Side-chain changes in an antibody Fv directed at UPF0225 protein FHX52_1342

The surface covered by the antibody on its target, the Actinomycetes UPF0225 protein FHX52_1342, comprised a loop near the amino terminus, part of a helix and a group of strands. All structures were generated computationally, and the effects on binding were predicted from them rather than measured.

Target sequence: MTLGGGSRVVPEGELCPCDSTLPYAACCGPLVAGERLASTAEQLMRSRYTAYAVGEALHGWRTWHPATRPERVTPDPATTWTGLTVLRVEGGGEDDETGVVEFVARWREPSAGRGARTGELHEVSRFGRRAGRWLYVDGDVG

Starting Fv: VH: EVQLVESGGGLVQPGGSLRLSCAASGFTISYQGMHWVRQAPGKGLEWVGLIGLYAGASIYDPKFQDRATISADNSKNTAYLQMNSLRAEDTAVYYCARNAFRRLAYWGQGTLVTVSS VL: DIQMTQSPSSLSASVGDRVTITCRASRDLSYELNWYQQKPGKAPKVLIYYADELQEGVPSRFSGSGSGTDYTLTISSLQPEDFATYYCLQGLALPLTFGQGTKVEIK

Predicted structure:
């Protein structure tokens, strides 16, 4: 699954795009920057969403399980991601080997401005641990 | 459906303390966190602080940093606001609110705190 | 802290009038600006989020616009039930900050 989005700098103190109610620097920022590995599947899922929202698509590719990842990730640069809600988490804890995260992400498609088209991505995503790292495997898109 | 119910308001003396509760239903508080917002009588809305993911990451407006504590009990799906050293200007309706899709989409009904001798 | 300056602080208008309320931020909000309506004795209710997105269930006479530091809430044809106080809120950075509010009185 590839998500669209443009690049931007996230200033100190900005809230994380993943709607965790935490600042970017205390939530997804270190993961997207490659400074820290995700401790849980949910944390990884949020960091992957955020990476697409801020235009860091390589984070999405590098955290994709090698067995299932596409050759390249090509986000639509005109798509704006406008929020995330996690609905359910099963497994995926620090001591688990697999996990499931169900979420809804909202997006808008570009036009001459904003508000032209909007929609939702509803996914049940599966994650696995490989060599101590959480990786996105695949998901059921509804 | 999402519901938030605040409780714990009432009359307190200056210098006193109180603990407000925000019972959440329709979502799991540890996935989303919770904000606290207050409104003095006849005045505007004022953000107090939040508790975010992982139930230990609380952040406050600096004016409350030294005397407010926001916490959560995930087993009860409830967030709390503890305020100490209360003053007359802390008289307000206190709301809890949940962020969804980049806005404070869900609010409780509020609980009134009156600080008076 | 991001300062939010909302204007006017109050206004009176007739049913059917077009009403505009503005909010200026001390820095670029990148559309992270929301509008709330609050009626006496009630909790705030979101009308507009992400600058111009209409909340489900909100009448289409409400609209939002703007970018950068300047944002506007418009009521295209004021109705009696629109008597309320309106607040903008920046959701970009902590601490979250509200505008001072605009009280809209009918008549």
């Amino acid at each position: 699954m590839t998500l669209g989005g443009g690049s931007r700098v996230v200033p100190e103190g900005e809230l994380c795009p993943c709607d965790s109610t935490l600042p970017y620097a205390a939530c997804c920022g270190p993961l997207v920057a490659g400074e820290r590995l995700a401790s849980t599947a949910e944390q990884l899922m949020r960091s992957r969403y955020t990476a697409y929202a801020v235009g860091e698509a390589l984070h999405g590719w590098r955290t994709w399980h090698p067995a299932t990842r596409p050759e390249r990730v090509t986000p639509d640069p005109a798509t704006t991601w406008t929020g995330l809600t996690v609905l359910r988490v099963e497994g995926g804890g620090e001591d688990d080997e697999t996990g499931v995260v169900e979420f809804v992400a909202r997006w808008r498609e570009p036009s001459a401005g904003r508000g032209a088209r909007t929609g939702e991505l509803h996914e049940v995503s599966r994650f696995g641990r490989r060599a101590g790292r959480w990786l996105y495997v695949d998901g059921d898109v509804g | 459906e999402v519901q938030l119910v605040e409780s714990g308001g009432g009359l307190v003396q200056p210098g006193g303390s109180l603990r407000l509760s925000c019972a959440a239903s329709g979502f799991t508080i540890s996935y989303q966190g919770m904000h606290w917002v207050r409104q003095a009588p006849g005045k505007g809305l004022e953000w107090v602080g939040l508790i975010g993911l992982y139930a230990g990451a609380s952040i406050y407006d600096p004016k409350f940093q030294d005397r407010a504590t926001i916490s959560a009990d995930n087993s009860k799906n409830t967030a709390y606001l503890q305020m100490n050293s209360l003053r007359a200007e802390d008289t307000a309706v206190y709301y809890c609110a949940r962020n969804a899709f980049r806005r404070l989409a869900y609010w409780g009904q509020g609980t009134l705190v009156t600080v008076s001798s | 802290d991001i300062q939010m300056t909302q204007s006017p602080s109050s206004l009176s208008a007739s049913v059917g009038d077009r009403v505009t309320i503005t909010c200026r931020a001390s820095r670029d909000l990148s559309y992270e600006l929301n509008w709330y309506q609050q009626k006496p004795g009630k909790a705030p209710k979101v009308l507009i989020y992400y600058a111009d997105e209409l909340q489900e269930g909100v009448p289409s006479r409400f609209s939002g616009s703007g970018s950068g530091t300047d944002y506007t809430l418009t009521i295209s044809s004021l109705q009696p039930e629109d008597f309320a106080t309106y607040y903008c809120l920046q959701g970009l950075a902590l601490p979250l900050t509200f505008g001072q509010g605009t009280k809209v009185e009918i008549k």

Numbering is sequential along each chain, and antibody residues are marked heavy or light. Each mutant was made from the template, the best design up to that point, and its changes were carried forward only if it replaced that template.

1. Changing heavy Tyr31 to Met and heavy Gln32 to Leu reduced predicted binding. The tyrosine had rested against target Val86 and Val89, and the two heavy residues had made backbone hydrogen bonds to target Arg46 and Thr21, respectively. The mutant could not be placed reliably, so the loss of these contacts was only a possible explanation.

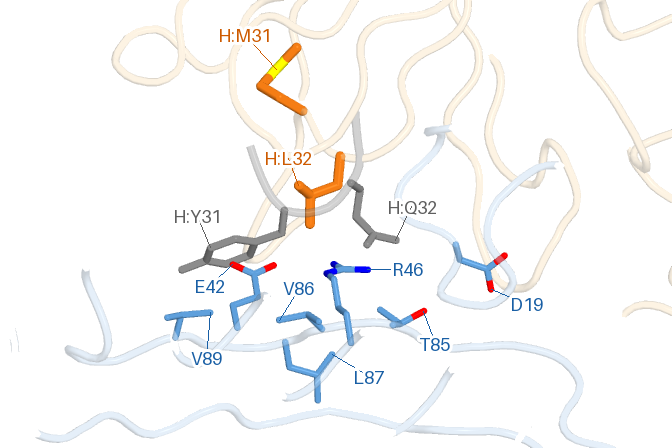
Heavy Tyr31 to Met and Gln32 to Leu, laid onto the earlier pose, with old side chains gray, new ones orange and target residues, including Arg46, Val86 and Val89, blue. Only one of the repeated predictions is pictured each time, with dashes for its possible hydrogen bonds; only those that persist from model to model count as bonds in the text.

2. Applied together, heavy Gln32 to Tyr and heavy Ala57 to Met were predicted to be neutral. Heavy position 32 exchanged its bond to target Thr21 for packing against target Thr85 and a bond to the Val86 backbone, while the methionine reached target Leu22 and Ala26. The added contacts brought no evident advantage.

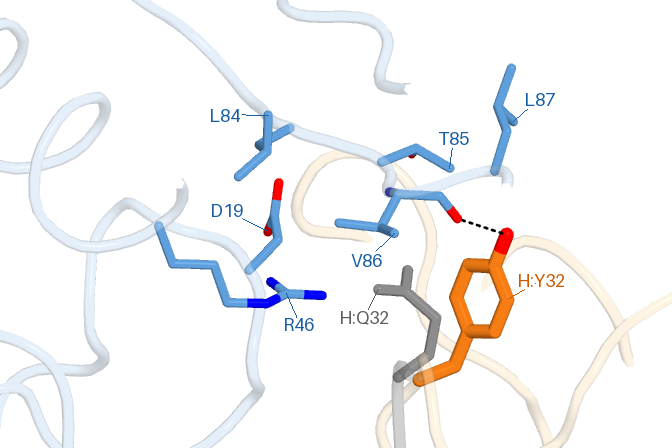
Heavy Gln32 to Tyr beside target Thr85 and Val86.

3. For heavy Asn99 to Ser with light Tyr50 to Ser, the computed result was parity with the template. The asparagine's hydrogen bond to target Asp19 disappeared, as did the tyrosine's contacts with target Thr80, Thr82 and Arg114. Either these were dispensable, or a new bond from heavy Gln32 to the target Val86 backbone compensated.

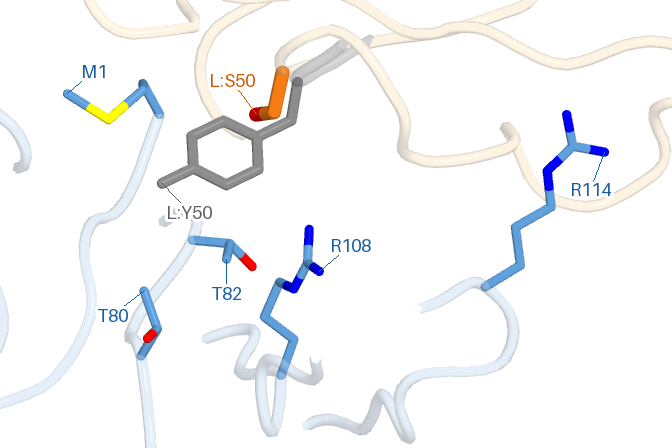
Light Tyr50 to Ser near target Thr80, Thr82 and Arg114.

4. Heavy Gly52 to Asp with heavy Ala100 to Glu meant, in short, better predicted binding, and this mutant became the template. Where glycine had only grazed the loop, aspartate lay against target Ser20 and hydrogen-bonded to Thr21; the glutamate made little contact. Heavy Tyr54 also gained packing as heavy Leu53 lost it, so a local rearrangement may have contributed.

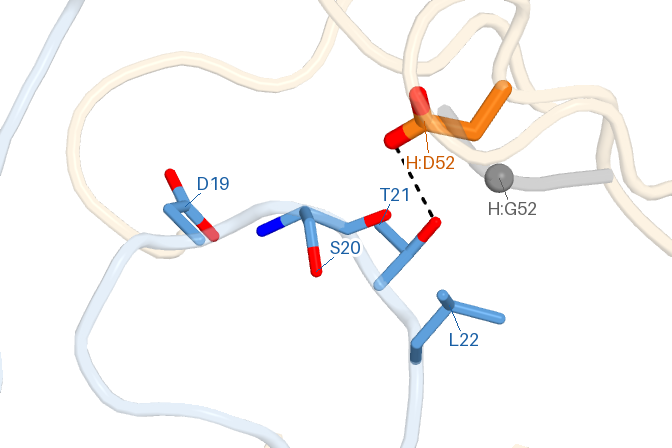
Heavy Gly52 to Asp with target Ser20 and Thr21.

5. With heavy Phe101 to Leu, light Tyr50 to Val and light Asp52 to Ser, predicted binding went down. Leucine retained the ring's contacts with target Gly83, Leu84 and Arg106, but not Thr85 or Val104. The light changes gave up packing and a salt bridge at target Arg108. Thinner coverage of the strands was a plausible cause.

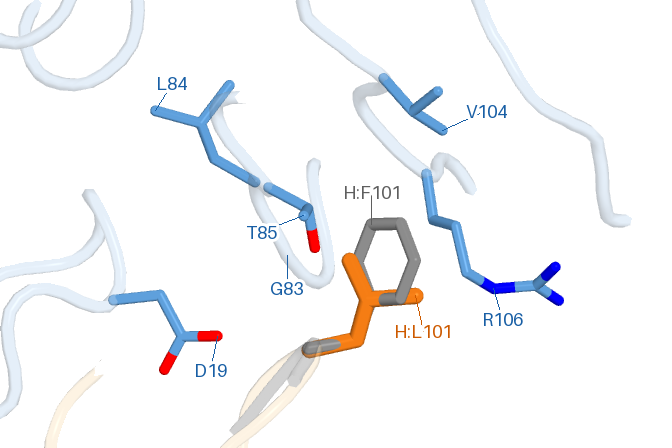
Heavy Phe101 to Leu among target Gly83, Thr85, Val104 and Arg106.

6. The template was altered by heavy Tyr54 to Asp and light Glu53 to Asn. Its modelled grip was greatly loosened. The tyrosine had lain across target Ser20, Glu42, Gln43 and Arg46, and the glutamate had paired with target Arg108. No dependable pose emerged, but replacing a broad ring with a negative charge near target Glu42 may have been costly.

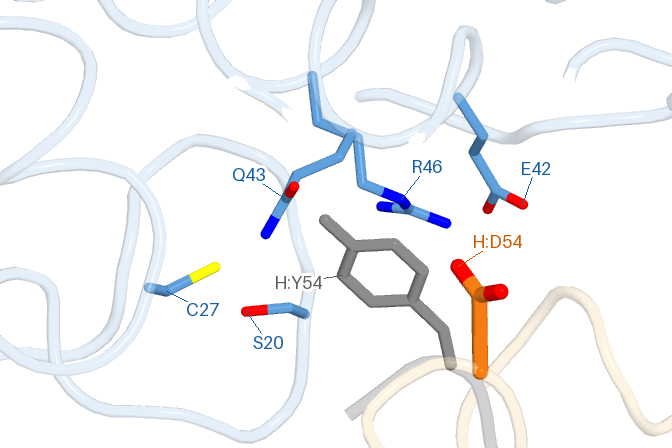
Heavy Tyr54 to Asp near target Glu42, Gln43 and Arg46.

7. The effect of heavy Arg102 to Lys with light Ser30 to Asn was to improve predicted binding, and both changes were kept. Lysine reproduced the arginine's hydrogen bonds to target Cys16 and Asp19, while the asparagine merely brushed target Arg8. These contacts did not explain the gain.

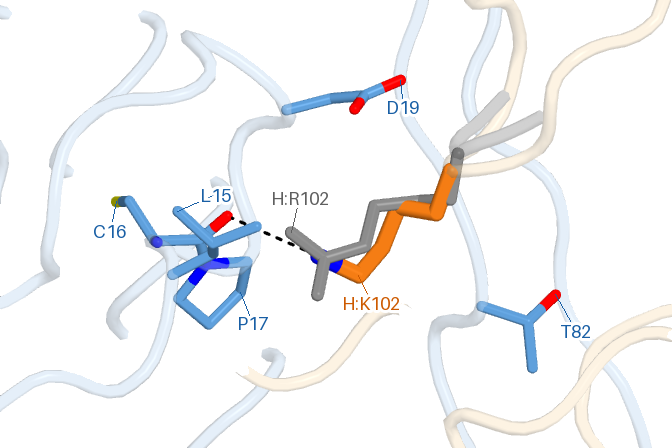
Heavy Arg102 to Lys beside target Cys16 and Asp19.

8. Heavy Gln32 to Asn, heavy Lys102 to Met, light Tyr31 to Val and light Glu53 to Gln were together predicted to be detrimental. Methionine, lacking a side-chain donor, lost the bond to the target Cys16 backbone, and the shorter asparagine bonded to target Thr85 instead of Val86. Light position 31 also left target Leu3. Any of these could have mattered.

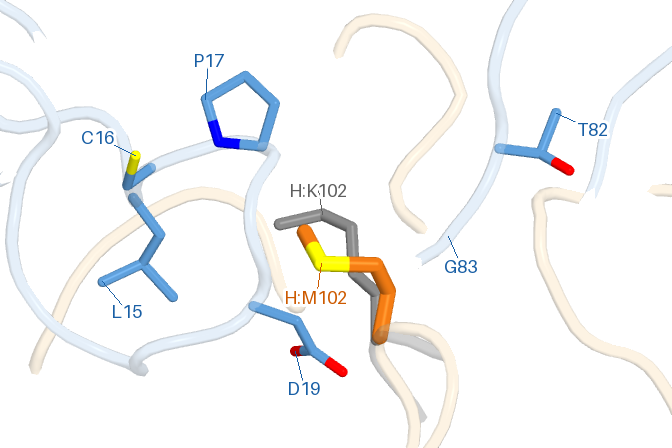
Heavy Lys102 to Met with target Cys16, Asp19 and Thr82.

9. For heavy Asp52 to Gly, Ala57 to Asp and Phe101 to Met, with light Gly91 to Leu, computed binding roughly matched the template. Methionine preserved the ring's packing except at target Thr85, suggesting that a long nonpolar chain could substitute. Glycine gave up the bond to target Thr21, perhaps offset by new packing against target Leu22 and Pro23.

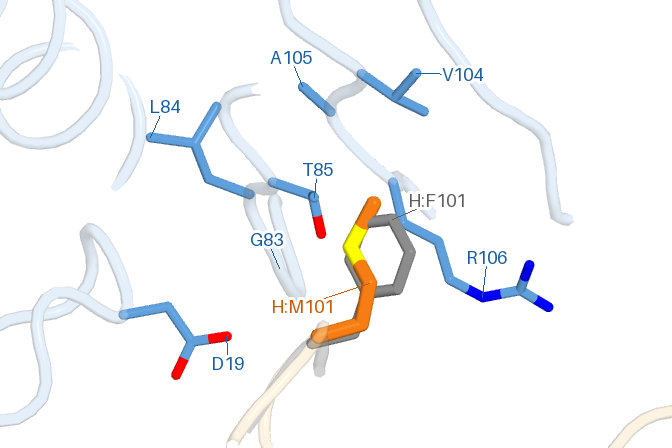
Heavy Phe101 to Met among target Gly83, Leu84, Val104 and Arg106.

10. Light Glu53 to Met with light Leu92 to Val amounted to no expected change in binding. Methionine settled against target Thr82 and Thr118, which glutamate had only skimmed. Valine kept the packing against target Glu14 and the main-chain bond with target Leu15, so the smaller side chain apparently sufficed.

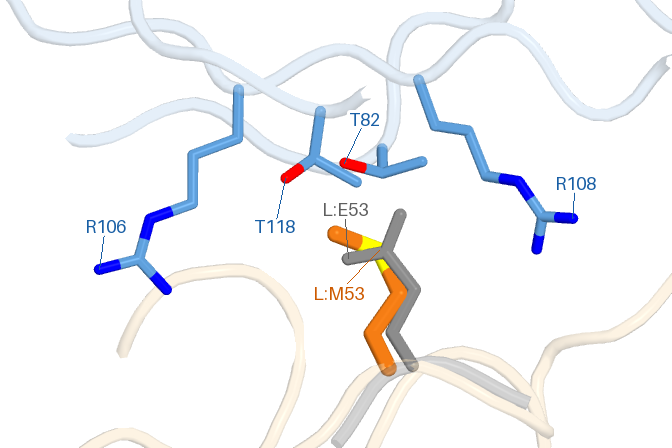
Light Glu53 to Met near target Thr82 and Thr118.

11. The prediction for heavy Asp52 to Ser with light Ala93 to Lys was that binding rose, and the mutant became the template. Serine bonded to the target Ser20 backbone, replacing the aspartate's bond to Thr21, and lysine lay along target Gly13 and Glu14. A less negative antibody surface may have suited this acidic loop, although neither change was tested alone.

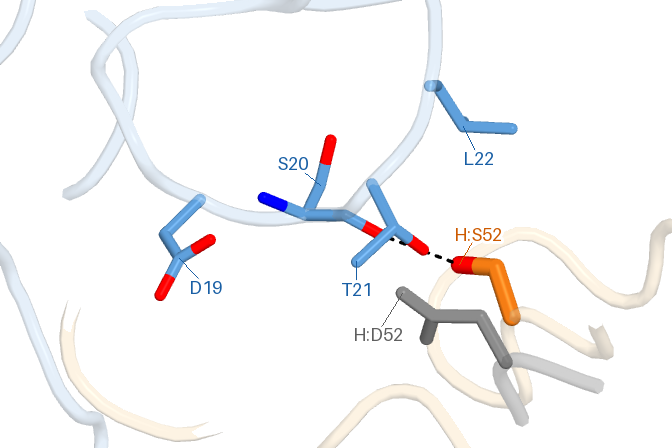
Heavy Asp52 to Ser beside target Ser20 and Thr21.

12. The template received heavy Ala55 to Met, heavy Lys102 to Arg and light Lys93 to Met. Its predicted hold stayed much as it was. Heavy Met55 met target Leu22 as alanine had, arginine restored the bond to target Cys16, and light Met93 kept target Gly13 but lost Glu14. Either basic residue thus seemed acceptable at heavy position 102.

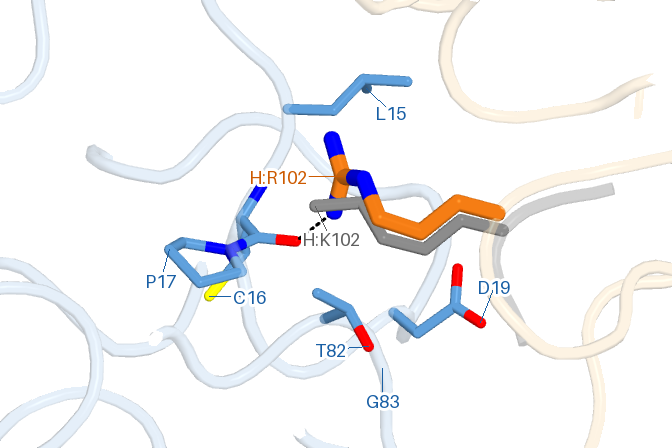
Heavy Lys102 to Arg with target Cys16 and Asp19.

13. Changing heavy Lys102 to Leu and light Leu92 to His sharply reduced predicted binding. The new residues still touched target Asp19 and Glu14, respectively, but their backbone hydrogen bonds to target Asp19 and Leu15 were gone. This suggested that packing alone could not replace main-chain bonding along the loop.

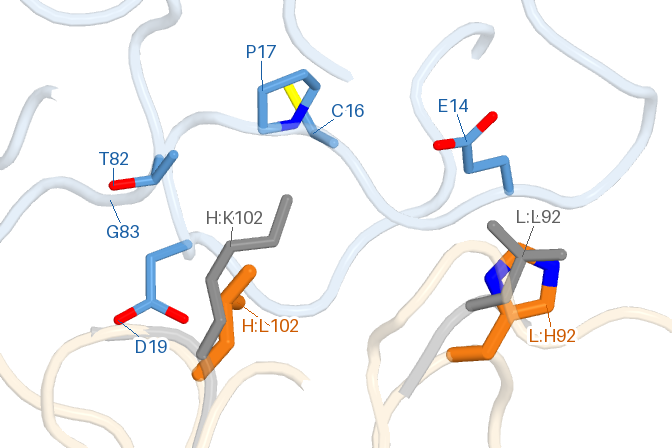
Heavy Lys102 to Leu and light Leu92 to His near target Glu14 and Asp19.

14. Heavy Ser52 to Tyr, Glu100 to Asn and Phe101 to His, with light Leu92 to Lys, were predicted to harm binding. Yet hydrogen bonds formed to target Glu42, Arg46 and Thr85, and the lysine made a salt bridge with target Glu14. Lost packing may have outweighed them: histidine missed target Gly83, heavy Tyr54 left target Ser20 and Arg46, and heavy Ala55 left target Leu22.

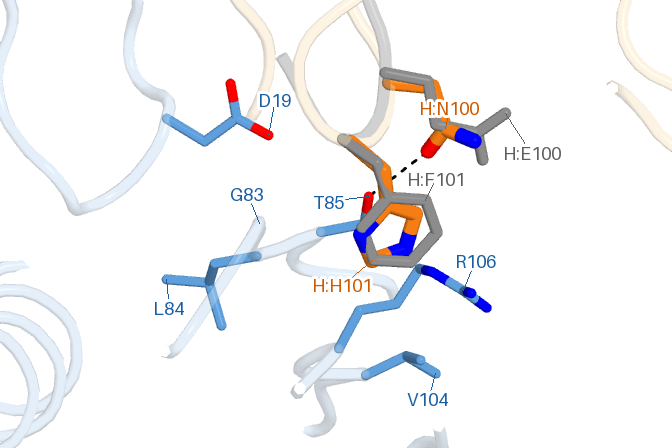
Heavy Phe101 to His and Glu100 to Asn among target Gly83, Thr85 and Val104.

15. For heavy Tyr31 to Thr, Leu50 to Tyr and Ala55 to Gly, the computed result was a loss relative to the template. The original tyrosine had spanned target Val86 through Val89, whereas threonine scarcely reached the target, and glycine lost touch with target Leu22. A new bond from heavy Tyr50 to the target Ser20 backbone apparently did not repay this lost packing.

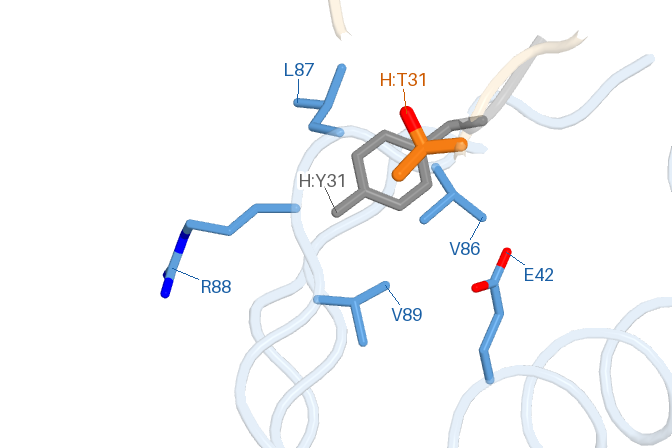
Heavy Tyr31 to Thr beside target Val86 through Val89.

16. Heavy Gly33 to Ala, Ala55 to Met, Ala57 to Leu and Ala105 to Leu gave, in brief, better expected binding, and all were retained. Heavy Met55 and Leu57 both covered target Leu22, with the methionine extending to target Gln43, and heavy His35 engaged target Thr21. Fuller burial of the target leucine may have helped, although heavy Met55 had earlier appeared in a neutral mutant. The gain came despite lost bonds from heavy Ser52 to target Ser20 and from light Asp52 to target Arg108.

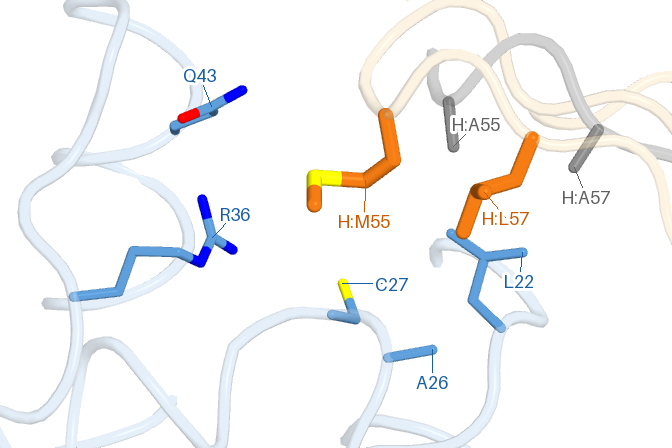
Heavy Ala55 to Met and Ala57 to Leu with target Leu22 and Gln43.

17. With heavy Ser30 to Ala, light Glu32 to Asn and light Gly91 to Met, predicted binding went up, and the changes were kept. Neither alanine nor asparagine made steady contact, and methionine only skirted target Leu15 and Thr21. Heavy Lys102 gained packing against target Thr82, but other packing was lost, and the contacts offered no clear explanation.

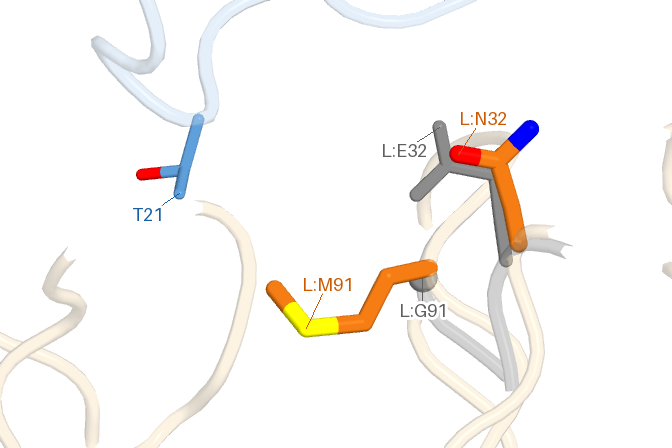
Light Gly91 to Met and Glu32 to Asn near target Thr21.

Mutant 17 was the best design overall and was predicted to bind far better than the starting Fv, with a confidently modelled interface. It carried heavy Ala30, Ala33, Ser52, Met55, Leu57, Glu100, Lys102 and Leu105, and light Asn30, Asn32, Met91 and Lys93.

Final Fv: VH: EVQLVESGGGLVQPGGSLRLSCAASGFTIAYQAMHWVRQAPGKGLEWVGLISLYMGLSIYDPKFQDRATISADNSKNTAYLQMNSLRAEDTAVYYCARNEFKRLLYWGQGTLVTVSS VL: DIQMTQSPSSLSASVGDRVTITCRASRDLNYNLNWYQQKPGKAPKVLIYYADELQEGVPSRFSGSGSGTDYTLTISSLQPEDFATYYCLQMLKLPLTFGQGTKVEIK

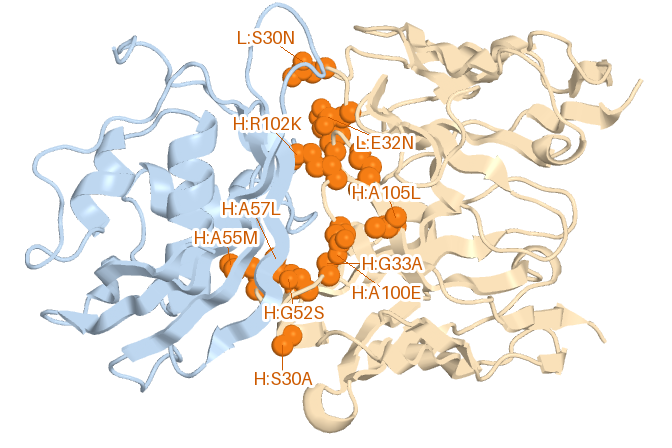
The final complex, with the target pale blue, the antibody pale orange and side chains that differ from the start as orange spheres.

Because every mutant combined changes, the preferences of individual positions remained inferences. Over the target's strands and helix, the predictions favored broad side chains: heavy Tyr31 along target Val86 through Val89, heavy Tyr54 against target Glu42, Gln43 and Arg46, and Phe, or possibly Met, at heavy position 101 spanning target Gly83 and Val104. Around target Leu22, they favored a small residue at heavy position 52 and larger nonpolar ones at heavy positions 55 and 57.

Along the rest of the loop, the predictions favored main-chain hydrogen bonds, with Lys or Arg at heavy position 102 meeting target Asp19, and Leu or Val at light position 92 meeting target Leu15. They argued against breaking those bonds, placing a nonpolar residue at heavy position 102, shrinking heavy Tyr31 or Tyr54, or trading established packing for additional polar contacts.